A helical minibinder for a Leptospira lipoprotein

A tyrosine stands near one end of the site on this TIGR04452 family lipoprotein from Leptospira, between a loop arginine and a helical surface of alanine, valine and leucine. Serine, arginine and more tyrosines lie toward the other end. Every structure and outcome here is a computational prediction, and none comes from an assay.

The target sequence is: MKYFKFLLFIFLFINCNNLGKSGIGEETILGRDIFDELNVYIGIFAQDVANDRVNYSRRLTDIAILSRWYDAMGVRYQKRDLSFNRKKAKSCITLTSSYLLATRDATGTLLLAAGCKLDPVAPYPLP

The starting binder, 63 residues long, is: MSEKEELKKKLKELIKEVKKSGNKEELKALEIMLKILEDDDADDVDLLAAEKVIAIIKFFRSQ

In silico complex, binder last:
């Protein structure tokens, strides 16, 4: 019973954090918003590890690997105020997060992310 | 003390405890996180990852 209420509370936090970031009609997405979306999935993955009493300890390093997910796709923290192509970024997030959730393979997730090769777009000139 | 330095201190303290219990997998994860945070380029995502690793280890050790 305690864990059910705790899990519900975590889900409410995740949902609330995402409501203001729906990205209506924009051609671009900020690096900080990409960063925030990845942090949601890192949190989901960490909870999956926490729910795995048998294997949690051998999966802890996967959480450390996932801290490099944003860097692998080209969205380094220092680029959080730069803009990226929204469709390309969302496709990369969807591809890599779907792979992670389906396979629980953190290393493979980073390999897929490296293929995204996201580059920032300038505030006014496009590539 | 910065948030990064506080987490590094927590990691070092937990490493000492985990060494006594002999859990090699927990120790490996903690040492990797400490090495990541000792890098000058460590950022807020690295802090998040360290916080999650610490929390999970403490949760299972309290069971």
């Amino acid at each position: 019973m305690k864990y059910f209420k705790f899990l519900l509370f975590i889900f409410l936090f995740i949902n609330c954090n995402n409501l203001g970031k729906s990205g209506i009609g924009e051609e671009t997405i900020l690096g900080r918003d990409i960063f925030d979306e990845l942090n949601v999935y890192i949190g989901i993955f960490a909870q999956d590890v926490a729910n795995d009493r048998v294997n949690y300890s051998r999966r802890l390093t996967d959480i450390a690997i996932l801290s490099r997910w944003y860097d692998a796709m080209g969205v380094r923290y220092q680029k959080r105020d730069l803009s990226f192509n929204r469709k390309k970024a969302k496709s990369c997030i969807t591809l890599t997060s779907s792979y992670l959730l389906a396979t629980r393979d953190a290393t493979g997730t980073l390999l897929l992310a490296a293929g995204c090769k996201l580059d920032p777009v300038a505030p006014y000139p496009l590539p | 003390m910065s948030e990064k330095e506080e987490l590094k201190k927590k990691l070092k303290e937990l490493i000492k405890e985990v060494k006594k219990s002999g859990n090699k997998e927990e120790l490996k994860a903690l040492e990797i996180m400490l090495k990541i945070l000792e890098d000058d380029d460590a950022d807020d995502v690295d802090l998040l990852a360290a916080e999650k690793v610490i929390a999970i280890i403490k949760f299972f050790r309290s069971q």

The binder lays its second and third helices against the site. A29 and M33 from the second meet the target's L60, T61 and A64, while the third runs from V45, beside the target's Y70, to F60, beside that first tyrosine, the target's Y56. Each step changes the binder and is compared with the reference, the best design so far, which is initially the starting sequence.

The first step, E25L+I57V+F59Y+F60M, is predicted to be harmful. Leucine at 25 stays against the target's S57 and R58 but cannot make glutamate's hydrogen bonds or salt bridge, and the shorter V57 hardly reaches the target's L60. M60 keeps the phenylalanine's neighbours, and position 59 has no lasting contact either way. The cost cannot be assigned to any one change.

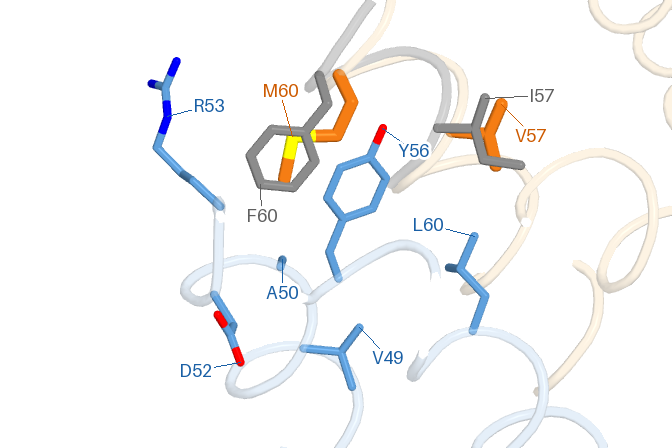
F60M and I57V near the target's A50, R53, Y56 and L60, with old side chains in gray, new ones in orange and target residues in blue. Throughout, dashed lines are the polar contacts of just the one model drawn; the discussion ignores those that don't recur across predictions.

K28M+A29G+F60N+Q63D is predicted to be very harmful. M28 still meets the target's T61, but G29 nearly loses touch with its L60 and T61, and glycine tends to weaken a helix. N60 hydrogen-bonds to the target's R53 while giving up A50, and D63 drops the glutamine's bond to R53. Lost packing is a plausible cause, despite new contacts elsewhere.

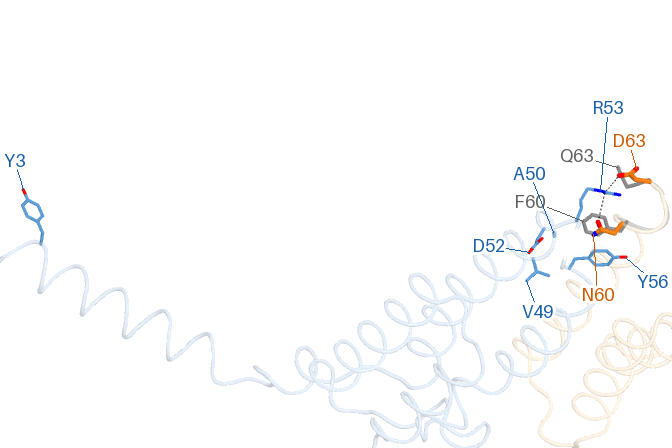
F60N and Q63D beside the target's A50, R53 and Y56.

For I56L alone, the prediction is also very harmful. The isoleucine sits in the third helix against a largely nonpolar patch formed by the target's A46, V49, A50, Y56 and L60. With leucine, the binder cannot be placed reliably at all. The two side chains are isomers that branch at different carbons, so I infer that this patch is sensitive to shape.

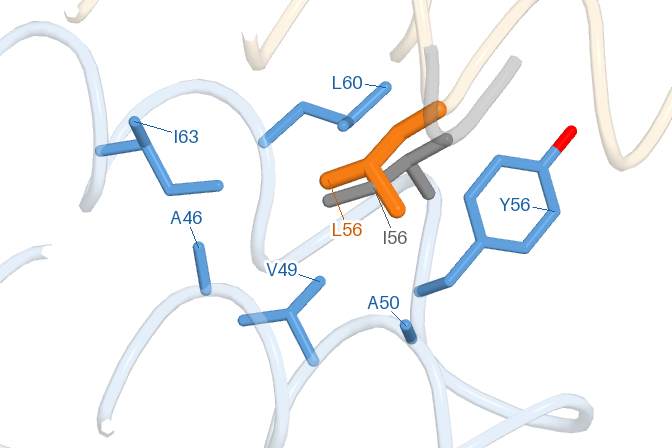
I56L among the target's A46, V49, A50, Y56 and L60.

L48N is predicted to be helpful, and it becomes the reference. Leucine in the third helix merely rested against the target's N39, whereas asparagine keeps that contact and adds a hydrogen bond, amide to amide. Elsewhere, the binder's I32 and I36 reach the target's A64, and its D39 pairs with the target's R68. The benefit may therefore come partly from how the whole binder settles.

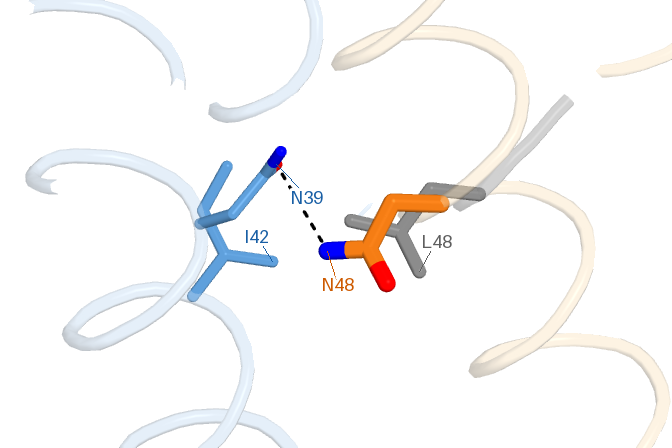
L48N next to the target's N39 and I42.

D46Y comes out as very harmful in the prediction. In the reference, this aspartate near the start of the third helix forms a salt bridge with the target's R68 and a hydrogen bond with its Y70. Tyrosine lies against S67 and R68 with neither bond, and the binder's I36, D39 and V45 also lose contacts. The bulky ring probably disturbs the seating of its neighbours.

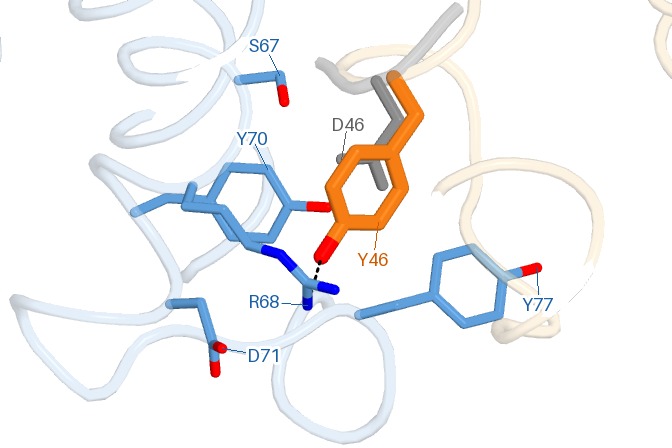
D46Y with the target's S67, R68 and Y70.

The prediction for A42F is harmful. This loop alanine had no persistent contact, and phenylalanine reaches the target's R68 and D71. The binder's A49 also gains the target's I63, but its D46 loses the salt bridge to R68. A nonpolar ring among charged groups seems a poor trade, even though it touches more of the target.

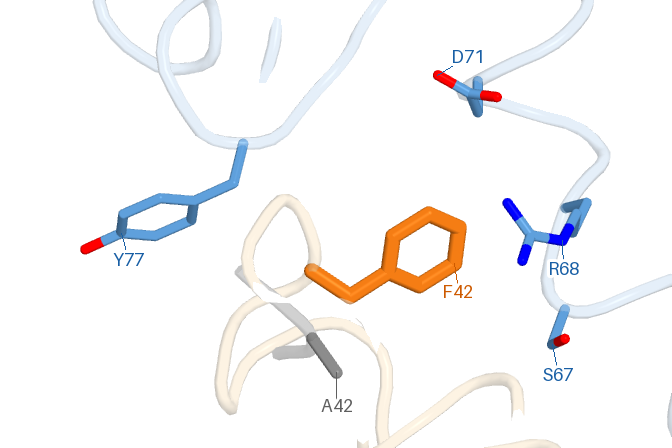
A42F near the target's R68 and D71.

I56R is predicted to be very harmful. Arginine hydrogen-bonds to the backbone of the target's A46 and stays against A46 and A50, but gives up V49, Y56 and L60. A long, charged side chain apparently cannot fill the nonpolar patch as isoleucine does, and new contacts from the binder's D43 do not compensate.

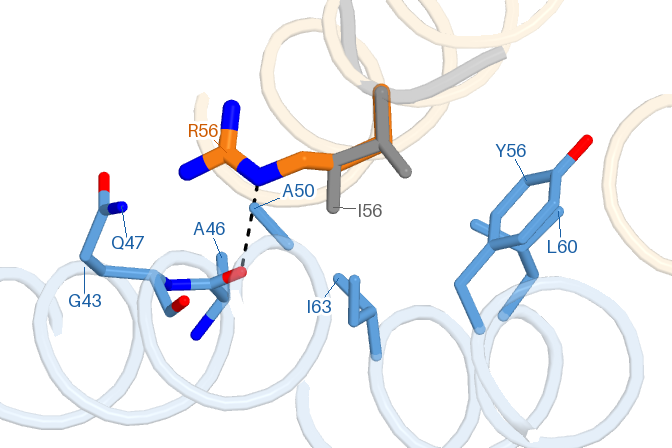
I56R beside the target's A46, A50, Y56 and L60.

With D41A, the change is predicted to be harmless, and the reference stays. The loop aspartate's hydrogen bond to the target's Q78 gives way to alanine resting on Y77. The binder's D39 loses its salt bridge to the target's R68 while its D44 gains one to R80, which suggests this loop has alternative ways to sit.

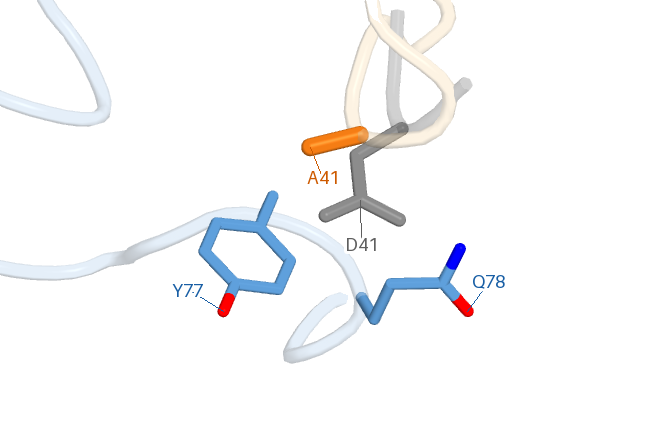
D41A by the target's Y77 and Q78.

Together, E25N+K28A+D43M+V45Q are predicted to be very harmful. N25 loses the hydrogen bonds to the target's S57 and R58, and A28 scarcely reaches its T61. M43 lies against the target's Y70 and Y77 but forfeits a salt bridge to R80. Q45 bonds to the backbone of S67 and leaves F35. Both ends of the interface are altered, so no single culprit emerges.

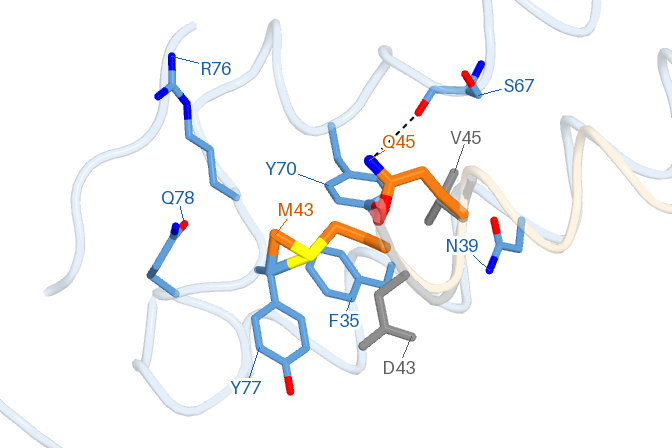
V45Q and D43M near the target's F35, S67, Y70 and Y77.

D43G+D46V+F60Y+R61M is predicted to be helpful, and all four changes join N48 in the new reference. G43 gives up the salt bridge to the target's R80, and V46 exchanges the aspartate's polar bonds for compact contact with S67 and Y70. Y60 adds hydrogen bonds to the backbone of the target's A50 and R53, while position 61 remains out of steady contact.

The binder's D41 now hydrogen-bonds to the target's Y70 as well, perhaps because glycine lets the loop rearrange. No change can take the credit alone, but a charge at 46 is evidently dispensable in this setting.

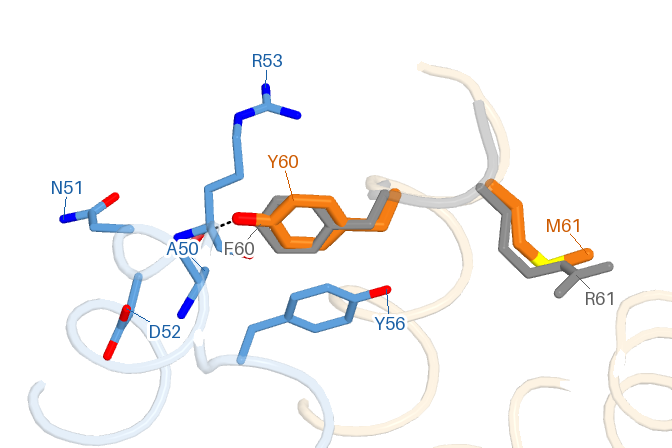
F60Y and R61M with the target's A50, R53 and Y56.

E25W is predicted to be harmless, though it earns no place in the reference. Tryptophan remains against the target's S57 and R58 without the glutamate's hydrogen bonds or salt bridge. Either those bonds are worth little or the broad ring makes up for them.

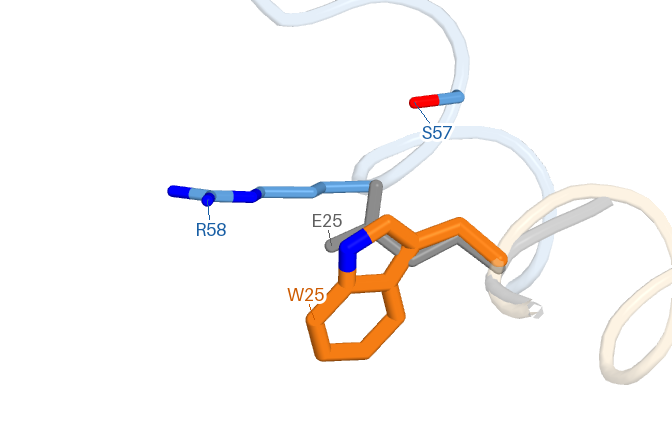
E25W against the target's S57 and R58.

Reverting one change, Y60F, is likewise harmless by prediction. Phenylalanine lacks the hydroxyl and its backbone bonds but still lies against the target's A50, R53 and Y56. That argues against the hydroxyl as the source of the earlier gain. The reference keeps Y60.

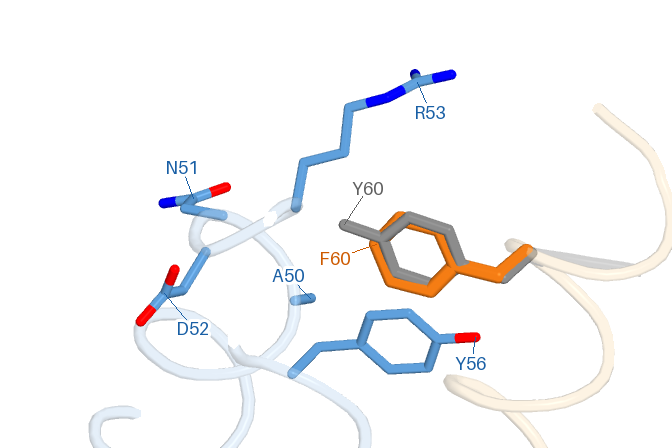
Y60F beside the target's A50, R53 and Y56.

N48F makes no real difference and is predicted to be harmless. The hydrogen bond to the target's N39 disappears, but the ring spreads over N39, I42 and G43. Wider packing may substitute for the polar bond, each offering something leucine did not. N48 stays.

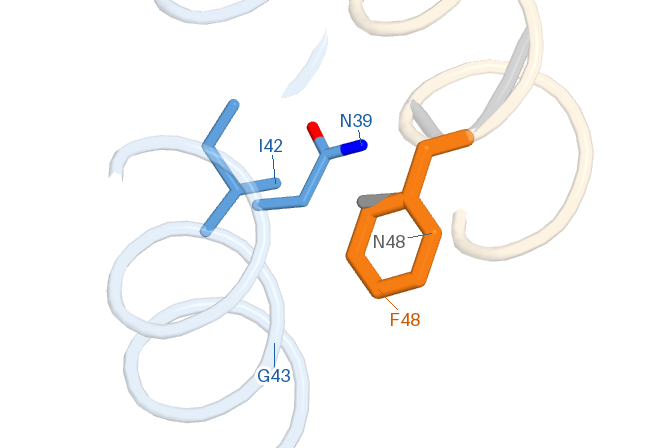
N48F over the target's N39, I42 and G43.

The prediction for Y60K is harmless too, leaving the reference as it is. Lysine bonds to the backbone of the target's A50 and touches its Y56, although contact with R53 goes and the binder's I56 loses the target's Y56. Position 60 apparently does not need an aromatic ring.

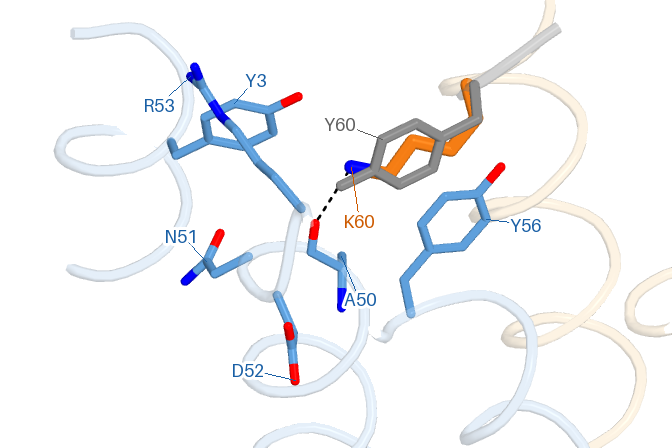
Y60K near the target's A50, R53 and Y56.

E25S+D41E+A42P+N48A is predicted to be harmful. In this reference, the binder's D41 engages the target's Y70, R76, Y77 and Q78, including a salt bridge to R76, and the longer glutamate retains only a hydrogen bond to Q78. P42 has no lasting contact, S25 touches only the target's S57, and A48 just grazes its N39. These losses may add up, and proline may also restrict the loop.

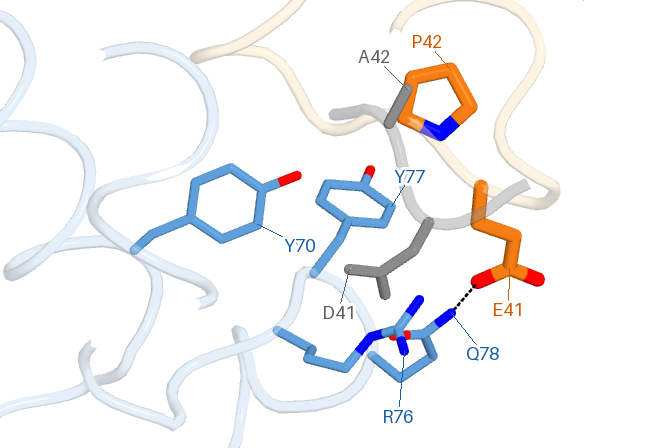
D41E and A42P by the target's Y70, R76, Y77 and Q78.

For E25D+E26K+A29G+A42S, the predicted effect is very harmful. No reliable binding pose emerges, so only the old contacts can guide us. K26 reverses the charge of a glutamate that hydrogen-bonded to the target's Y56, and G29 removes the methyl group that met its L60 and T61. A29G has now appeared in two very harmful combinations, which makes it a suspect without isolating it.

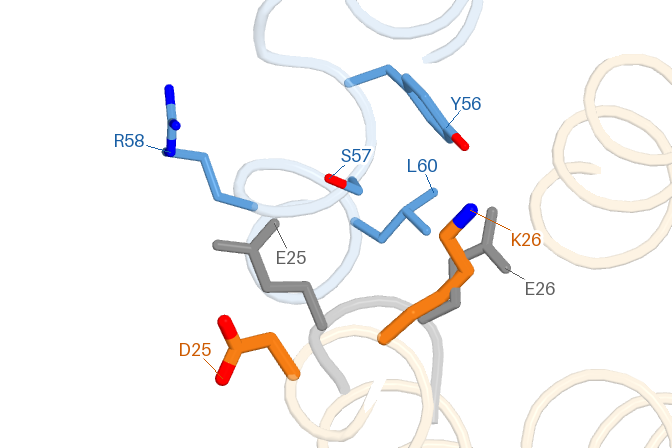
E25D and E26K, laid onto the earlier design's pose, beside the target's Y56, S57, R58 and L60.

E25D by itself is predicted to be harmless and is not carried forward. The shorter acid keeps the hydrogen bond to the target's S57 and stays against R58, but no longer bonds to that arginine. It is therefore unlikely to explain the preceding result alone.

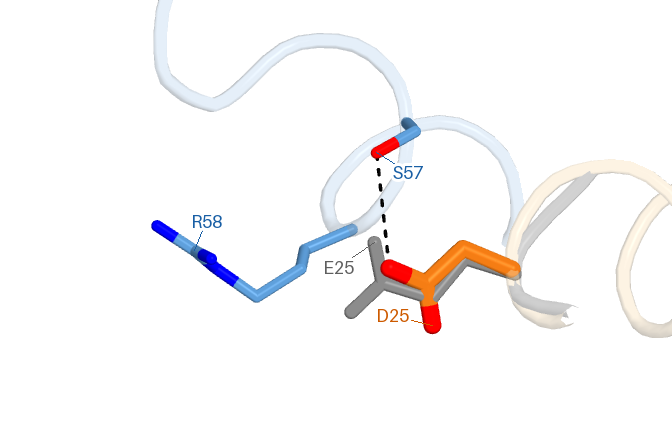
E25D next to the target's S57 and R58.

V45T is also predicted to be harmless, and valine stays. Threonine, similar in shape, keeps the target's F35, exchanges Y70 for N39 and I42, and hydrogen-bonds to the backbone of S67. A small branched side chain seems to fit here with or without a hydroxyl.

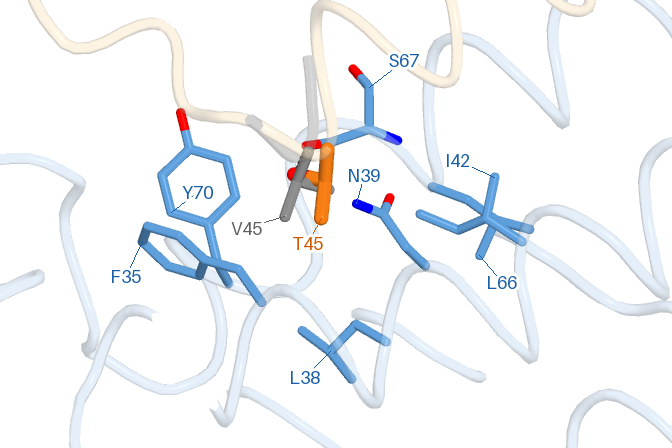
V45T among the target's F35, N39, I42, S67 and Y70.

E26P is predicted to be harmless, so the reference is unchanged. Proline loses the hydrogen bond to the target's Y56 and rests against S57 and L60. The binder's K28 and A29 leave the target's T61, while its I32 and M33 gain A64 and S67, respectively. The second helix seems able to shift, perhaps accepting proline because it lies near the helix's start.

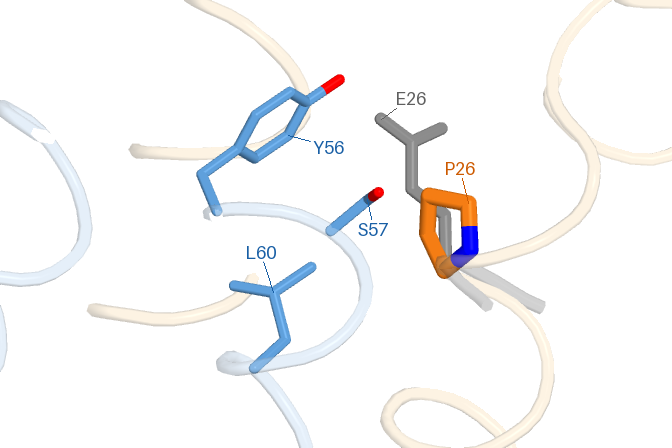
E26P with the target's Y56, S57 and L60.

The best design overall carries D43G+D46V+L48N+F60Y+R61M. It is predicted to be a large improvement on the start, with a confidently modelled interface.

Its sequence is: MSEKEELKKKLKELIKEVKKSGNKEELKALEIMLKILEDDDAGDVVLNAAEKVIAIIKFYMSQ

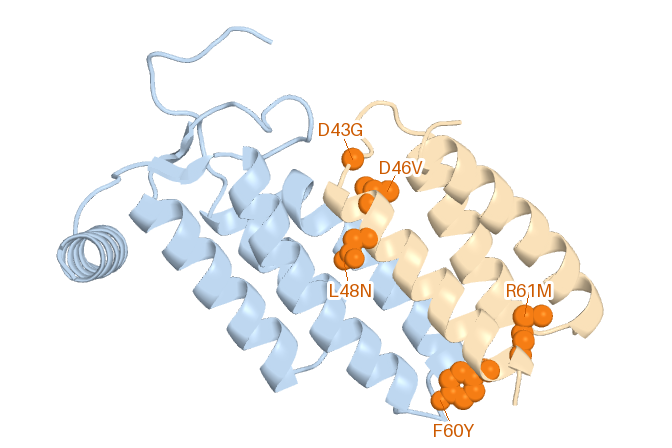
The final complex, with the target in pale blue, the binder in pale orange and side chains that differ from the start as orange spheres.

Above all, the predictions favor isoleucine at binder position 56, against the target's A46, V49, A50, Y56 and L60, where both leucine and arginine should be avoided. Alanine at 29 and isoleucine at 57 are worth keeping beside the target's L60, though they were changed only in combinations. At 48, asparagine bonding to the target's N39 is favored over leucine, and phenylalanine does about as well as asparagine.

Near the target's S67 and Y70, the predictions favor compact side chains: valine or threonine at 45 and valine at 46, with glycine at 43 and aspartate at 41 in the loop of the best design. Aromatic bulk at 42 or 46 is disfavored. The other end is more forgiving, accepting glutamate, aspartate or tryptophan at 25, glutamate or proline at 26, and tyrosine, phenylalanine or lysine at 60, so a close fit at the nonpolar patch appears to matter more than any one polar bond at that rim.